How can a nanobody hold a surface that is part exposed backbone, part hydrophobic patch and part charge cluster? This site on an HK97-gp10 family putative phage morphogenesis protein from Bacillota combines all three, and each calls for different chemistry. The structures and outcomes here come from computation, not experiment.

Target: MGLNVDFSKLNNKISKLANKANQKNIDKALDKGDIVLKRAMRNEVPKDTGELKRSIGEINRKGKGTKRTSTVGINSDDREVIERGYYQEHGTKRISGKKWMKRASKNSKDKVLEVMAKSLKEDMKDS

Starting nanobody: QLQLVESGGGLVQAGGSLRLSCTASGRINAMGWFRQGPGKEREFVASITRRRGSTYYADSVKGRFTISRDNAKNTLYLQMNSLKSEDTAVYYCAKVNYFFGIGVNSINVEAVVWGKGTRVTVSS

The two are predicted to dock like this:
Amino acid sequence: MGLNVDFSKLNNKISKLANKANQKNIDKALDKGDIVLKRAMRNEVPKDTGELKRSIGEINRKGKGTKRTSTVGINSDDREVIERGYYQEHGTKRISGKKWMKRASKNSKDKVLEVMAKSLKEDMKDS
Amino acid sequence: QLQLVESGGGLVQAGGSLRLSCTASGRINAMGWFRQGPGKEREFVASITRRRGSTYYADSVKGRFTISRDNAKNTLYLQMNSLKSEDTAVYYCAKVNYFFGIGVNSINVEAVVWGKGTRVTVSS
């Protein structure tokens, strides 16, 4: 999925490091990736009263080992904020969506992978 | 600490009506009802927003249940009409959030603070 932070696209050498990592190492790498994706989303989010920008965050984390995945999205106790973000992404019958979340994911993909790989390399400095 | 206290549960015959109440210890923007039947997982029943009072219902209760709130009293209500045995459950009041992520075609609801629950039993 476009807004998941996970290990599925790491190169072979880094994937082998991730297979040896404990859960603490895995979660630390995902946290680093999440920071990059959240920042990218905050840069791409359509301007409003700031409520949509403040709603950006991790909405769940599931799985184990190299299948562990962090999902970033929008979350609020104001449904109108979430509806605005939804329609800004997908559009309405009359207006095309801006795909701001998809764009954030695309624009940050390489940096997300870079910070995750760096985190694993640092934590897994075993010979 | 936010506290939610439900009341109004009890035994009622099928076809009957019951009104649940939930008093919150403070202001809540979005509130809702969930329920857990015997041997089942908790499921969403209804939610209501504070500002516009917009309501959302599970398909299984549409037309039979009405959610409402009194903001001055920090109180949430669920009017349950035309009750069926399948409505037997512990009913939970909740503070709710709404969420969305790419790859999901709908807005989702989650409980972030739960009440203690009130039991509703619908007999035949």

Numbering is sequential along each chain, with no antibody scheme. Each mutant is made from and compared with the current lead, initially the starting nanobody.

What do Y98D and S106W do together? Binder Tyr98 pairs its backbone with target Ser76 and rests against Asp77, Arg79 and Ile82, while binder Ser106 grazes target Tyr86.

Result: Predicted affinity is far lower, and no reliable pose emerges. Aspartate may be unwelcome beside target Asp77, but either replacement could be responsible.

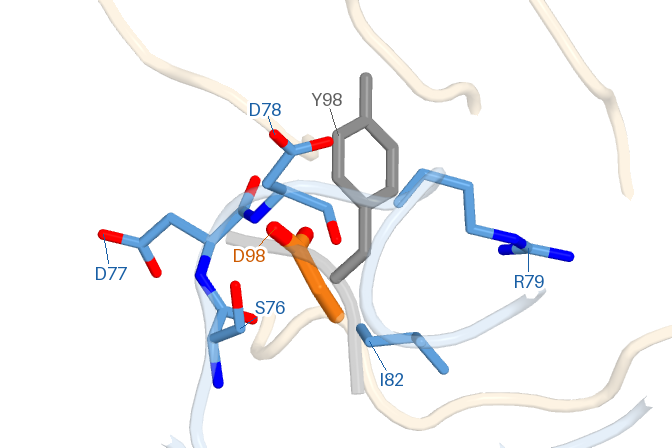
Y98D near target Ser76, Asp77, Arg79 and Ile82, with the old side chain gray, the new one orange and target residues blue. Each close-up shows one of several predicted models, with close polar atoms joined by dashes; the text goes by what most predictions agree on, which may be fewer bonds.

What about Y98F alone, which removes the hydroxyl from the ring lying against target Asp77, Arg79 and Ile82?

Result: Predicted affinity is essentially unchanged, so the current lead stays. Phenylalanine keeps the same contacts, suggesting that the hydroxyl adds little.

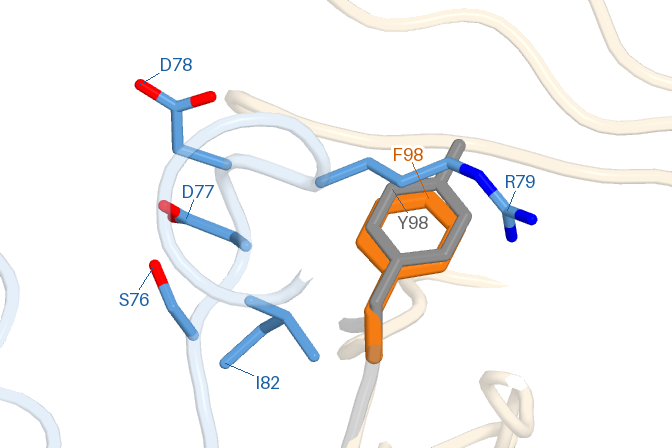
Y98F beside target Asp77, Arg79 and Ile82.

How do F100I and G101S fare? Binder Phe100 pairs backbones with target Ile74 and touches Ile74, Tyr86, His90 and Met101. Binder Gly101 skims target Ile59 and Gly73.

Result: Predicted affinity is higher, and this mutant becomes the current lead. Ile100 keeps the backbone bond and trades target His90 for Ile82, while Ser101 makes only light contacts. The backbone of binder Val104 now bonds to target His90, although binder Asn97 loses its hold on target Asn75 and Asp77. A smaller hydrophobic residue may fit better at 100, but the replacements cannot be separated.

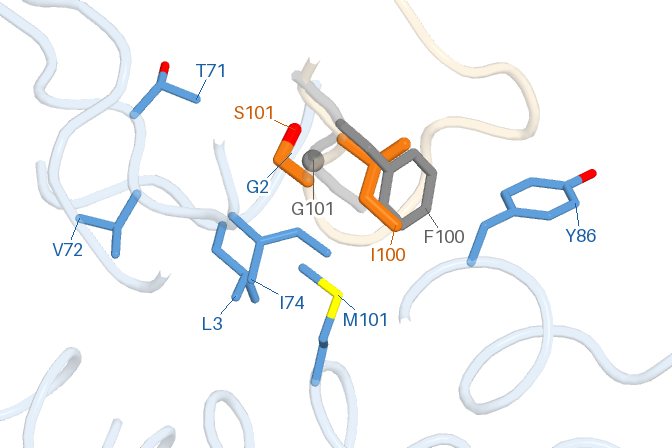
F100I and G101S among target Val72, Ile74, Tyr86 and Met101.

What follows from I100M with E110K? Binder Ile100 sits against target Ile74, Ile82, Tyr86 and Met101, and binder Glu110 scarcely reaches target Ile59 and Asn60.

Result: Both are carried forward, since predicted affinity is higher. Met100 keeps its partners except Ile82, and Lys110 hydrogen-bonds to the backbone of target Ile59. Binder Asn97 recovers its contacts, while binder Ala30 eases off target Asp77 and binder Asn105 loses a backbone bond to target Tyr86. Methionine's flexibility, lysine's new bond or both may help.

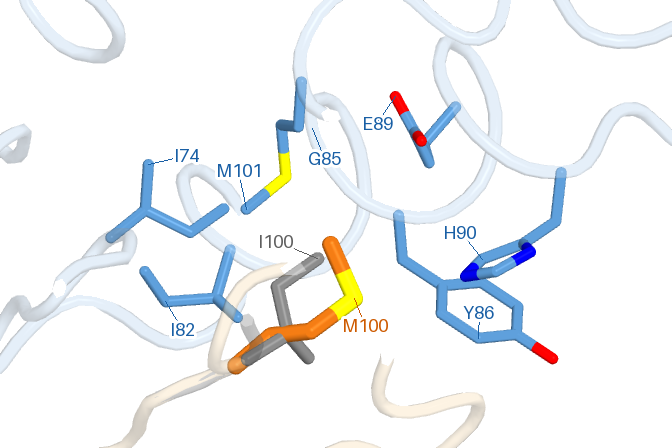
I100M among target Ile74, Tyr86, Glu89 and Met101.

What happens with A30R and S101I? Binder Ala30 brushes target Asp77, and binder Ser101 lightly meets target Ile59, Thr71, Val72, Gly73 and Met101.

Result: This mutant has much lower predicted affinity. Ile101 settles against target Ile59 and Thr71, but Arg30 finds no lasting partner. Binder Arg52 loses its salt bridge to target Glu80, and binder Tyr56 leaves target Arg79. The added bulk may shift the nanobody away from these charged residues.

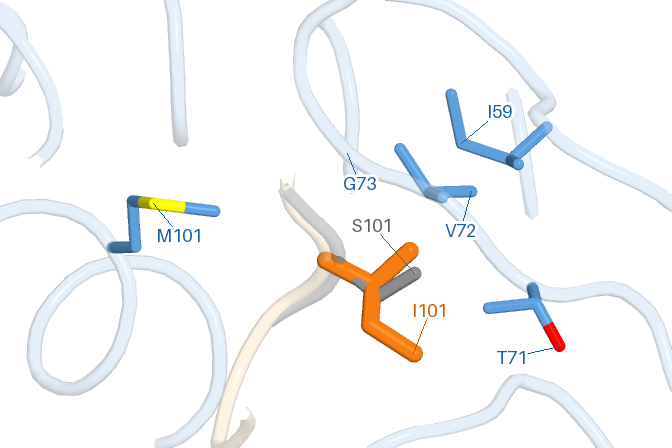
S101I near target Ile59, Thr71 and Val72.

How does Y98F behave alongside M100F? Binder Tyr98 now touches target Arg79 and Ile82, and binder Met100 touches target Ile74, Tyr86 and Met101.

Result: Predicted affinity is lower. Both backbone bonds survive, and the rings add contact with target Asp77 and His90, respectively. However, binder Ile102 loses its packing against target Leu37 and Met41 and its backbone bond to Val72. Since Y98F alone is neutral in the starting design, Phe100 is the likelier cause, perhaps by displacing the neighboring loop.

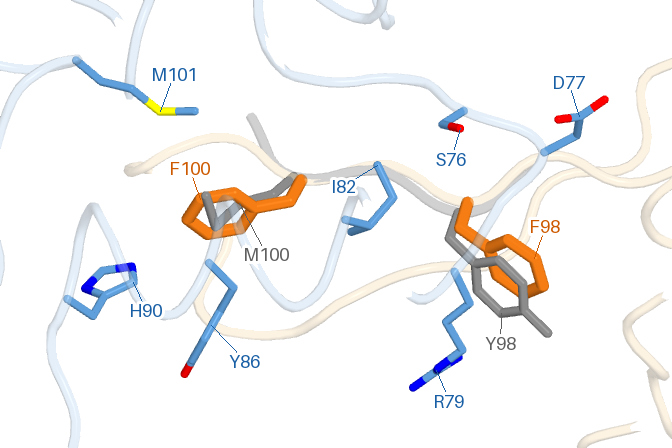
M100F and Y98F with target Arg79, Ile82, Tyr86 and His90.

What does N105F do where binder Asn105 hydrogen-bonds to target Tyr86 and leans on His90?

Result: This single replacement leaves predicted affinity far lower. The ring touches both residues but cannot make the hydrogen bond. Despite some new contacts nearby, binder Met100 loses target Met101, and binder Ile102 loses target Leu37 and Met41. The bulky ring probably unseats the loop.

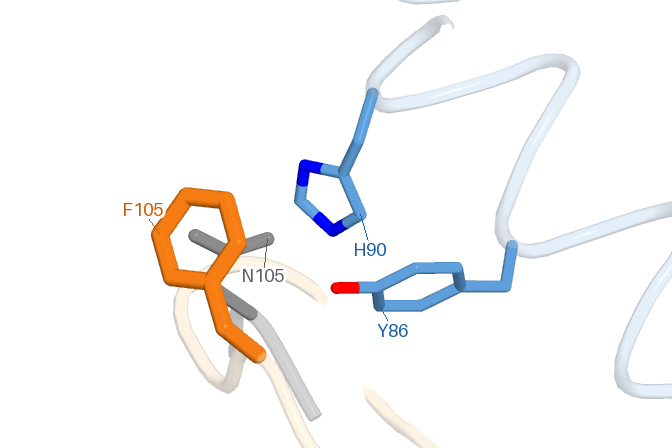
N105F beside target Tyr86 and His90.

And V104G, where binder Val104 bonds to target His90 through its backbone?

Result: With higher predicted affinity, this mutant becomes the current lead. Gly104 keeps the bond, while binder Asn105 loses its bond to target Tyr86 and its packing against His90. The contacts do not explain the gain, though glycine may let the loop turn with less strain.

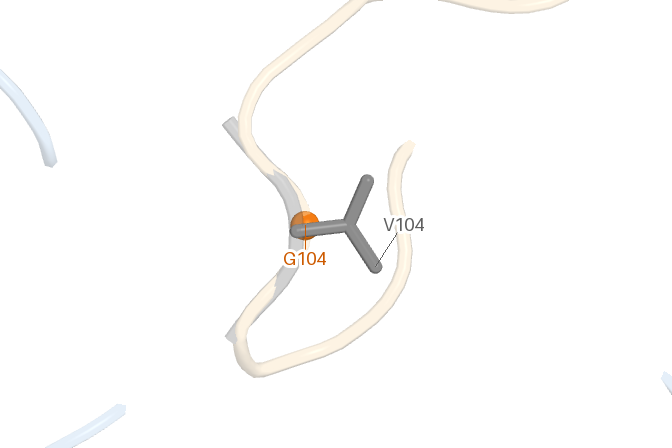
V104G, with no target residue close enough to be drawn.

What comes of S101Q with I107K? Binder Ser101 grazes target Thr71, Val72, Gly73 and Met101, while binder Ile107 lies among target Arg79, Ile82, Glu83 and Tyr86.

Result: Predicted affinity is much lower. Gln101 meets target Thr71, and Lys107 forms a salt bridge with target Glu83 but leaves Arg79. Binder Tyr56 loses its bond to that arginine, and binder Ile102 loses target Leu37. The ion pair seemingly cannot repay these losses.

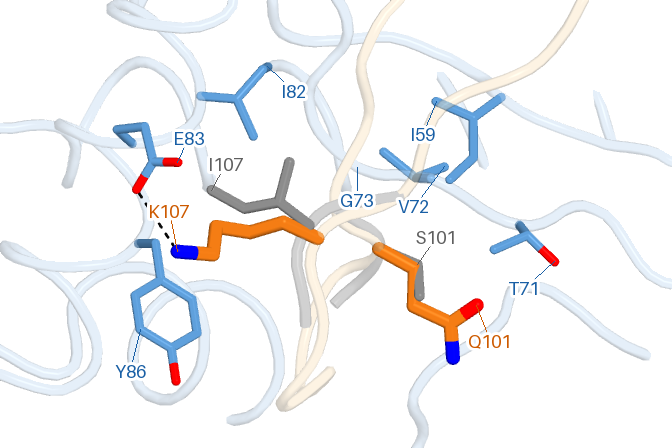
I107K and S101Q near target Thr71, Ile82, Glu83 and Tyr86.

What if the same isoleucine takes the opposite charge, I107E, together with R52S? Binder Arg52 rests against target Glu80 in a salt bridge.

Result: Again, predicted affinity is far lower. Ser52 hardly reaches Glu80, and Glu107 pairs with target Arg79 but sits near the like-charged Glu83. Binder Ile102 loses target Leu37, Met41 and its bond to Val72. Lying between opposite charges, position 107 may suit a neutral residue, although neither charged replacement is tested alone.

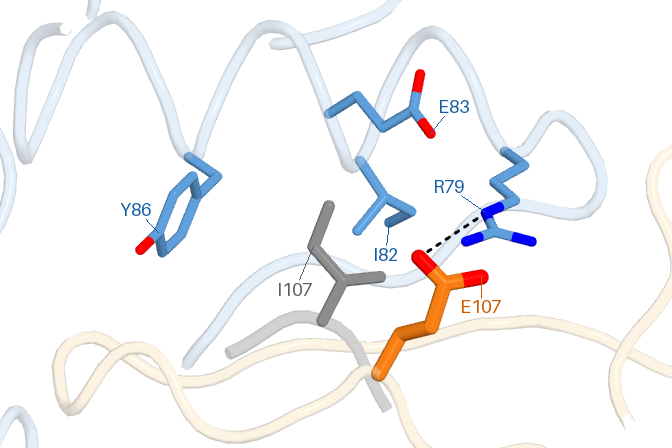
I107E among target Arg79, Ile82, Glu83 and Tyr86.

How do Y56F and I102L compare? Binder Tyr56 hydrogen-bonds to target Arg79 and Glu83. Binder Ile102 pairs backbones with target Val72 and nestles among Leu3, Leu37, Met41, Val72, Met101 and Ser105.

Result: Predicted affinity stays about level, and neither replacement is kept. Phe56 still touches Arg79 without the hydrogen bonds, and Leu102 retains the backbone bond and most of the packing. Ring contact and aliphatic character appear to matter more than the finer details.

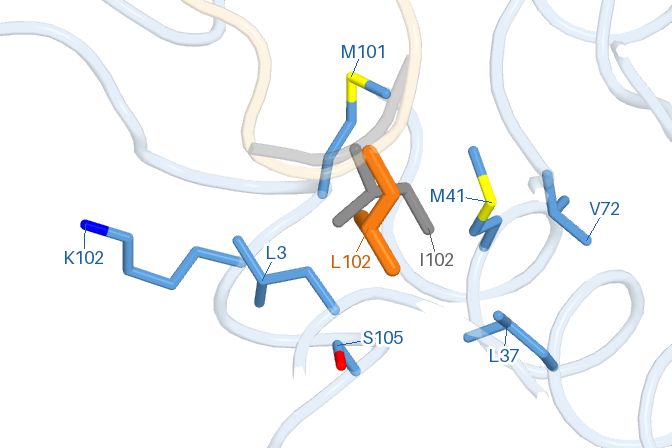
I102L among target Leu3, Leu37, Met41 and Val72.

What is the effect of N97G with G104V? Binder Asn97 hydrogen-bonds to target Asn75 and lies along Ser76 and Asp77, while the backbone of binder Gly104 bonds to target His90.

Result: The pair gives far lower predicted affinity. Gly97 only skims Ser76 and Asp77, and Val104 keeps the backbone bond. Losing the asparagine probably adds to the cost of undoing V104G.

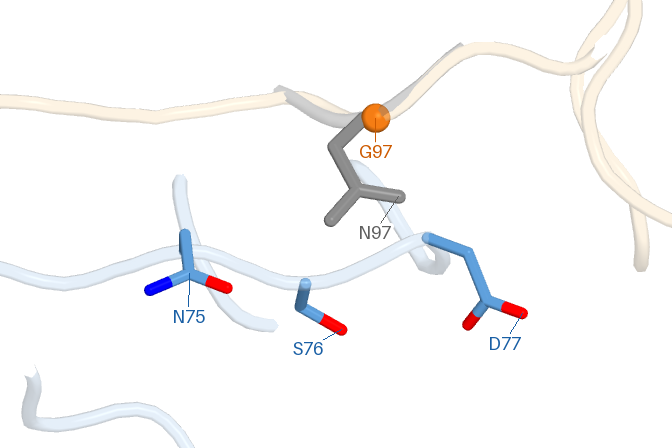
N97G beside target Asn75, Ser76 and Asp77.

Where do R51F and Y98I take the design? Binder Arg51 forms salt bridges with target Asp78 and Glu80, and binder Tyr98 covers target Arg79 and Ile82.

Result: Predicted affinity is much lower, and the complex cannot be modelled with confidence. Losing the positive charge at 51, the ring at 98 or both could explain this.

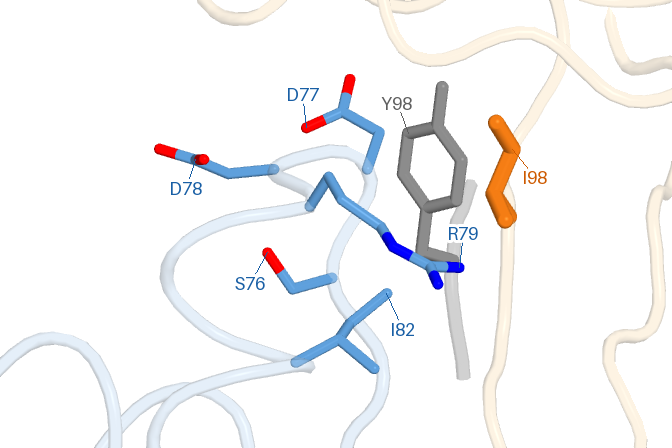
Y98I near target Asp77, Arg79 and Ile82.

How does Y98D fare when paired with S101V? Binder Tyr98 bonds to target Ser76 and touches Arg79 and Ile82, while binder Ser101 brushes the target strand around Val72.

Result: Far lower predicted affinity comes with no dependable pose. Both mutants containing Asp98 behave this way, pointing to a poor match with nearby target acids without isolating it.

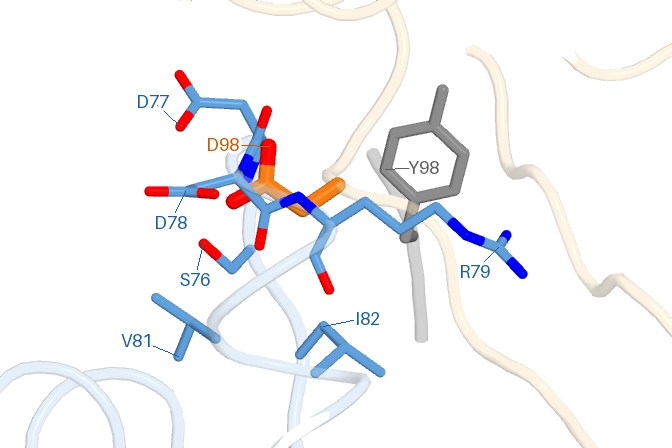
Y98D laid onto the earlier design's pose, near target Asp77, Asp78, Arg79 and Ile82.

What about N29D with Y98F? Binder Asn29 hydrogen-bonds to target Asp77, and binder Tyr98 rests on target Arg79 and Ile82.

Result: Predicted affinity is lower. Asp29 loses the bond and places its negative charge beside Asp77, while Phe98 slips off Ile82. Given the neutral outcome of Y98F alone, repulsion is the likelier explanation.

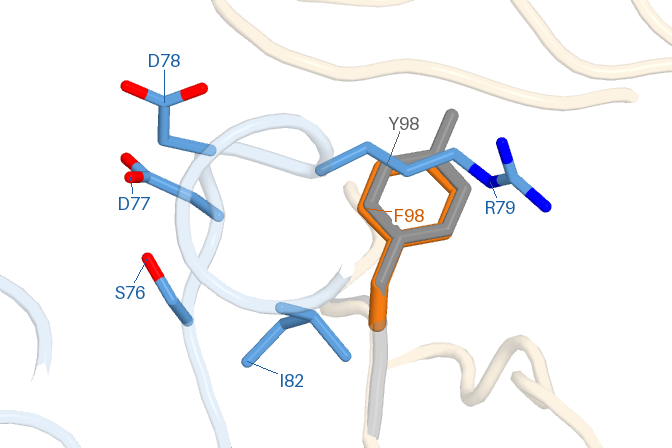
Y98F with target Ser76, Asp77, Arg79 and Ile82.

The best design carries F100M, G101S, V104G and E110K. Its predicted affinity is far higher than the starting nanobody's, and its interface is modelled with confidence.

Final nanobody: QLQLVESGGGLVQAGGSLRLSCTASGRINAMGWFRQGPGKEREFVASITRRRGSTYYADSVKGRFTISRDNAKNTLYLQMNSLKSEDTAVYYCAKVNYFMSIGGNSINVKAVVWGKGTRVTVSS

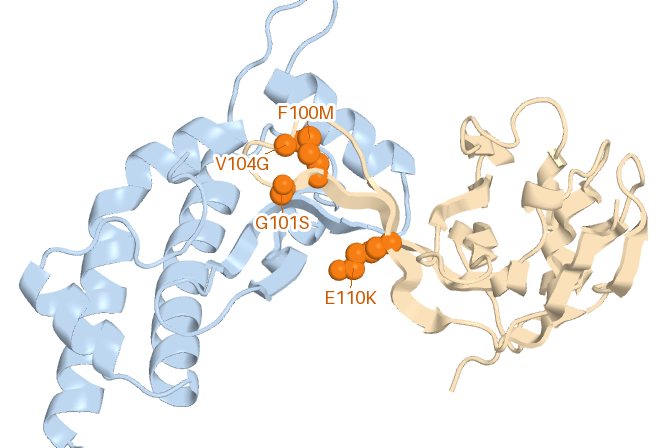
The final complex, with the target pale blue, the binder pale orange and side chains that differ from the start as orange spheres.

What, then, does this target want? The predictions favor a binder loop whose backbone at 98, 100 and 102 pairs with target Ser76, Ile74 and Val72. They favor an aromatic ring at binder position 98, isoleucine or leucine at 102, glycine at 104 and probably methionine at 100, with a small residue at 101 and a neutral hydrophobic one at 107. Around this core, the favored binder offers Asn29 and Asn97 to target Asp77 and Asn75, Arg51 and Arg52 to the target's acidic Asp78 and Glu80 patch, a ring at 56 to target Arg79, and Lys110 to the backbone of target Ile59.

The predictions disfavor acids at binder positions 29 and 98, either charge at 107, added bulk at 30, 101 or 105, and loss of the arginines or Asn97. Because most replacements come in pairs, the firmest lessons are those tested alone: the hydroxyl at 98 is dispensable, glycine is preferred to valine at 104, and phenylalanine is costly at 105.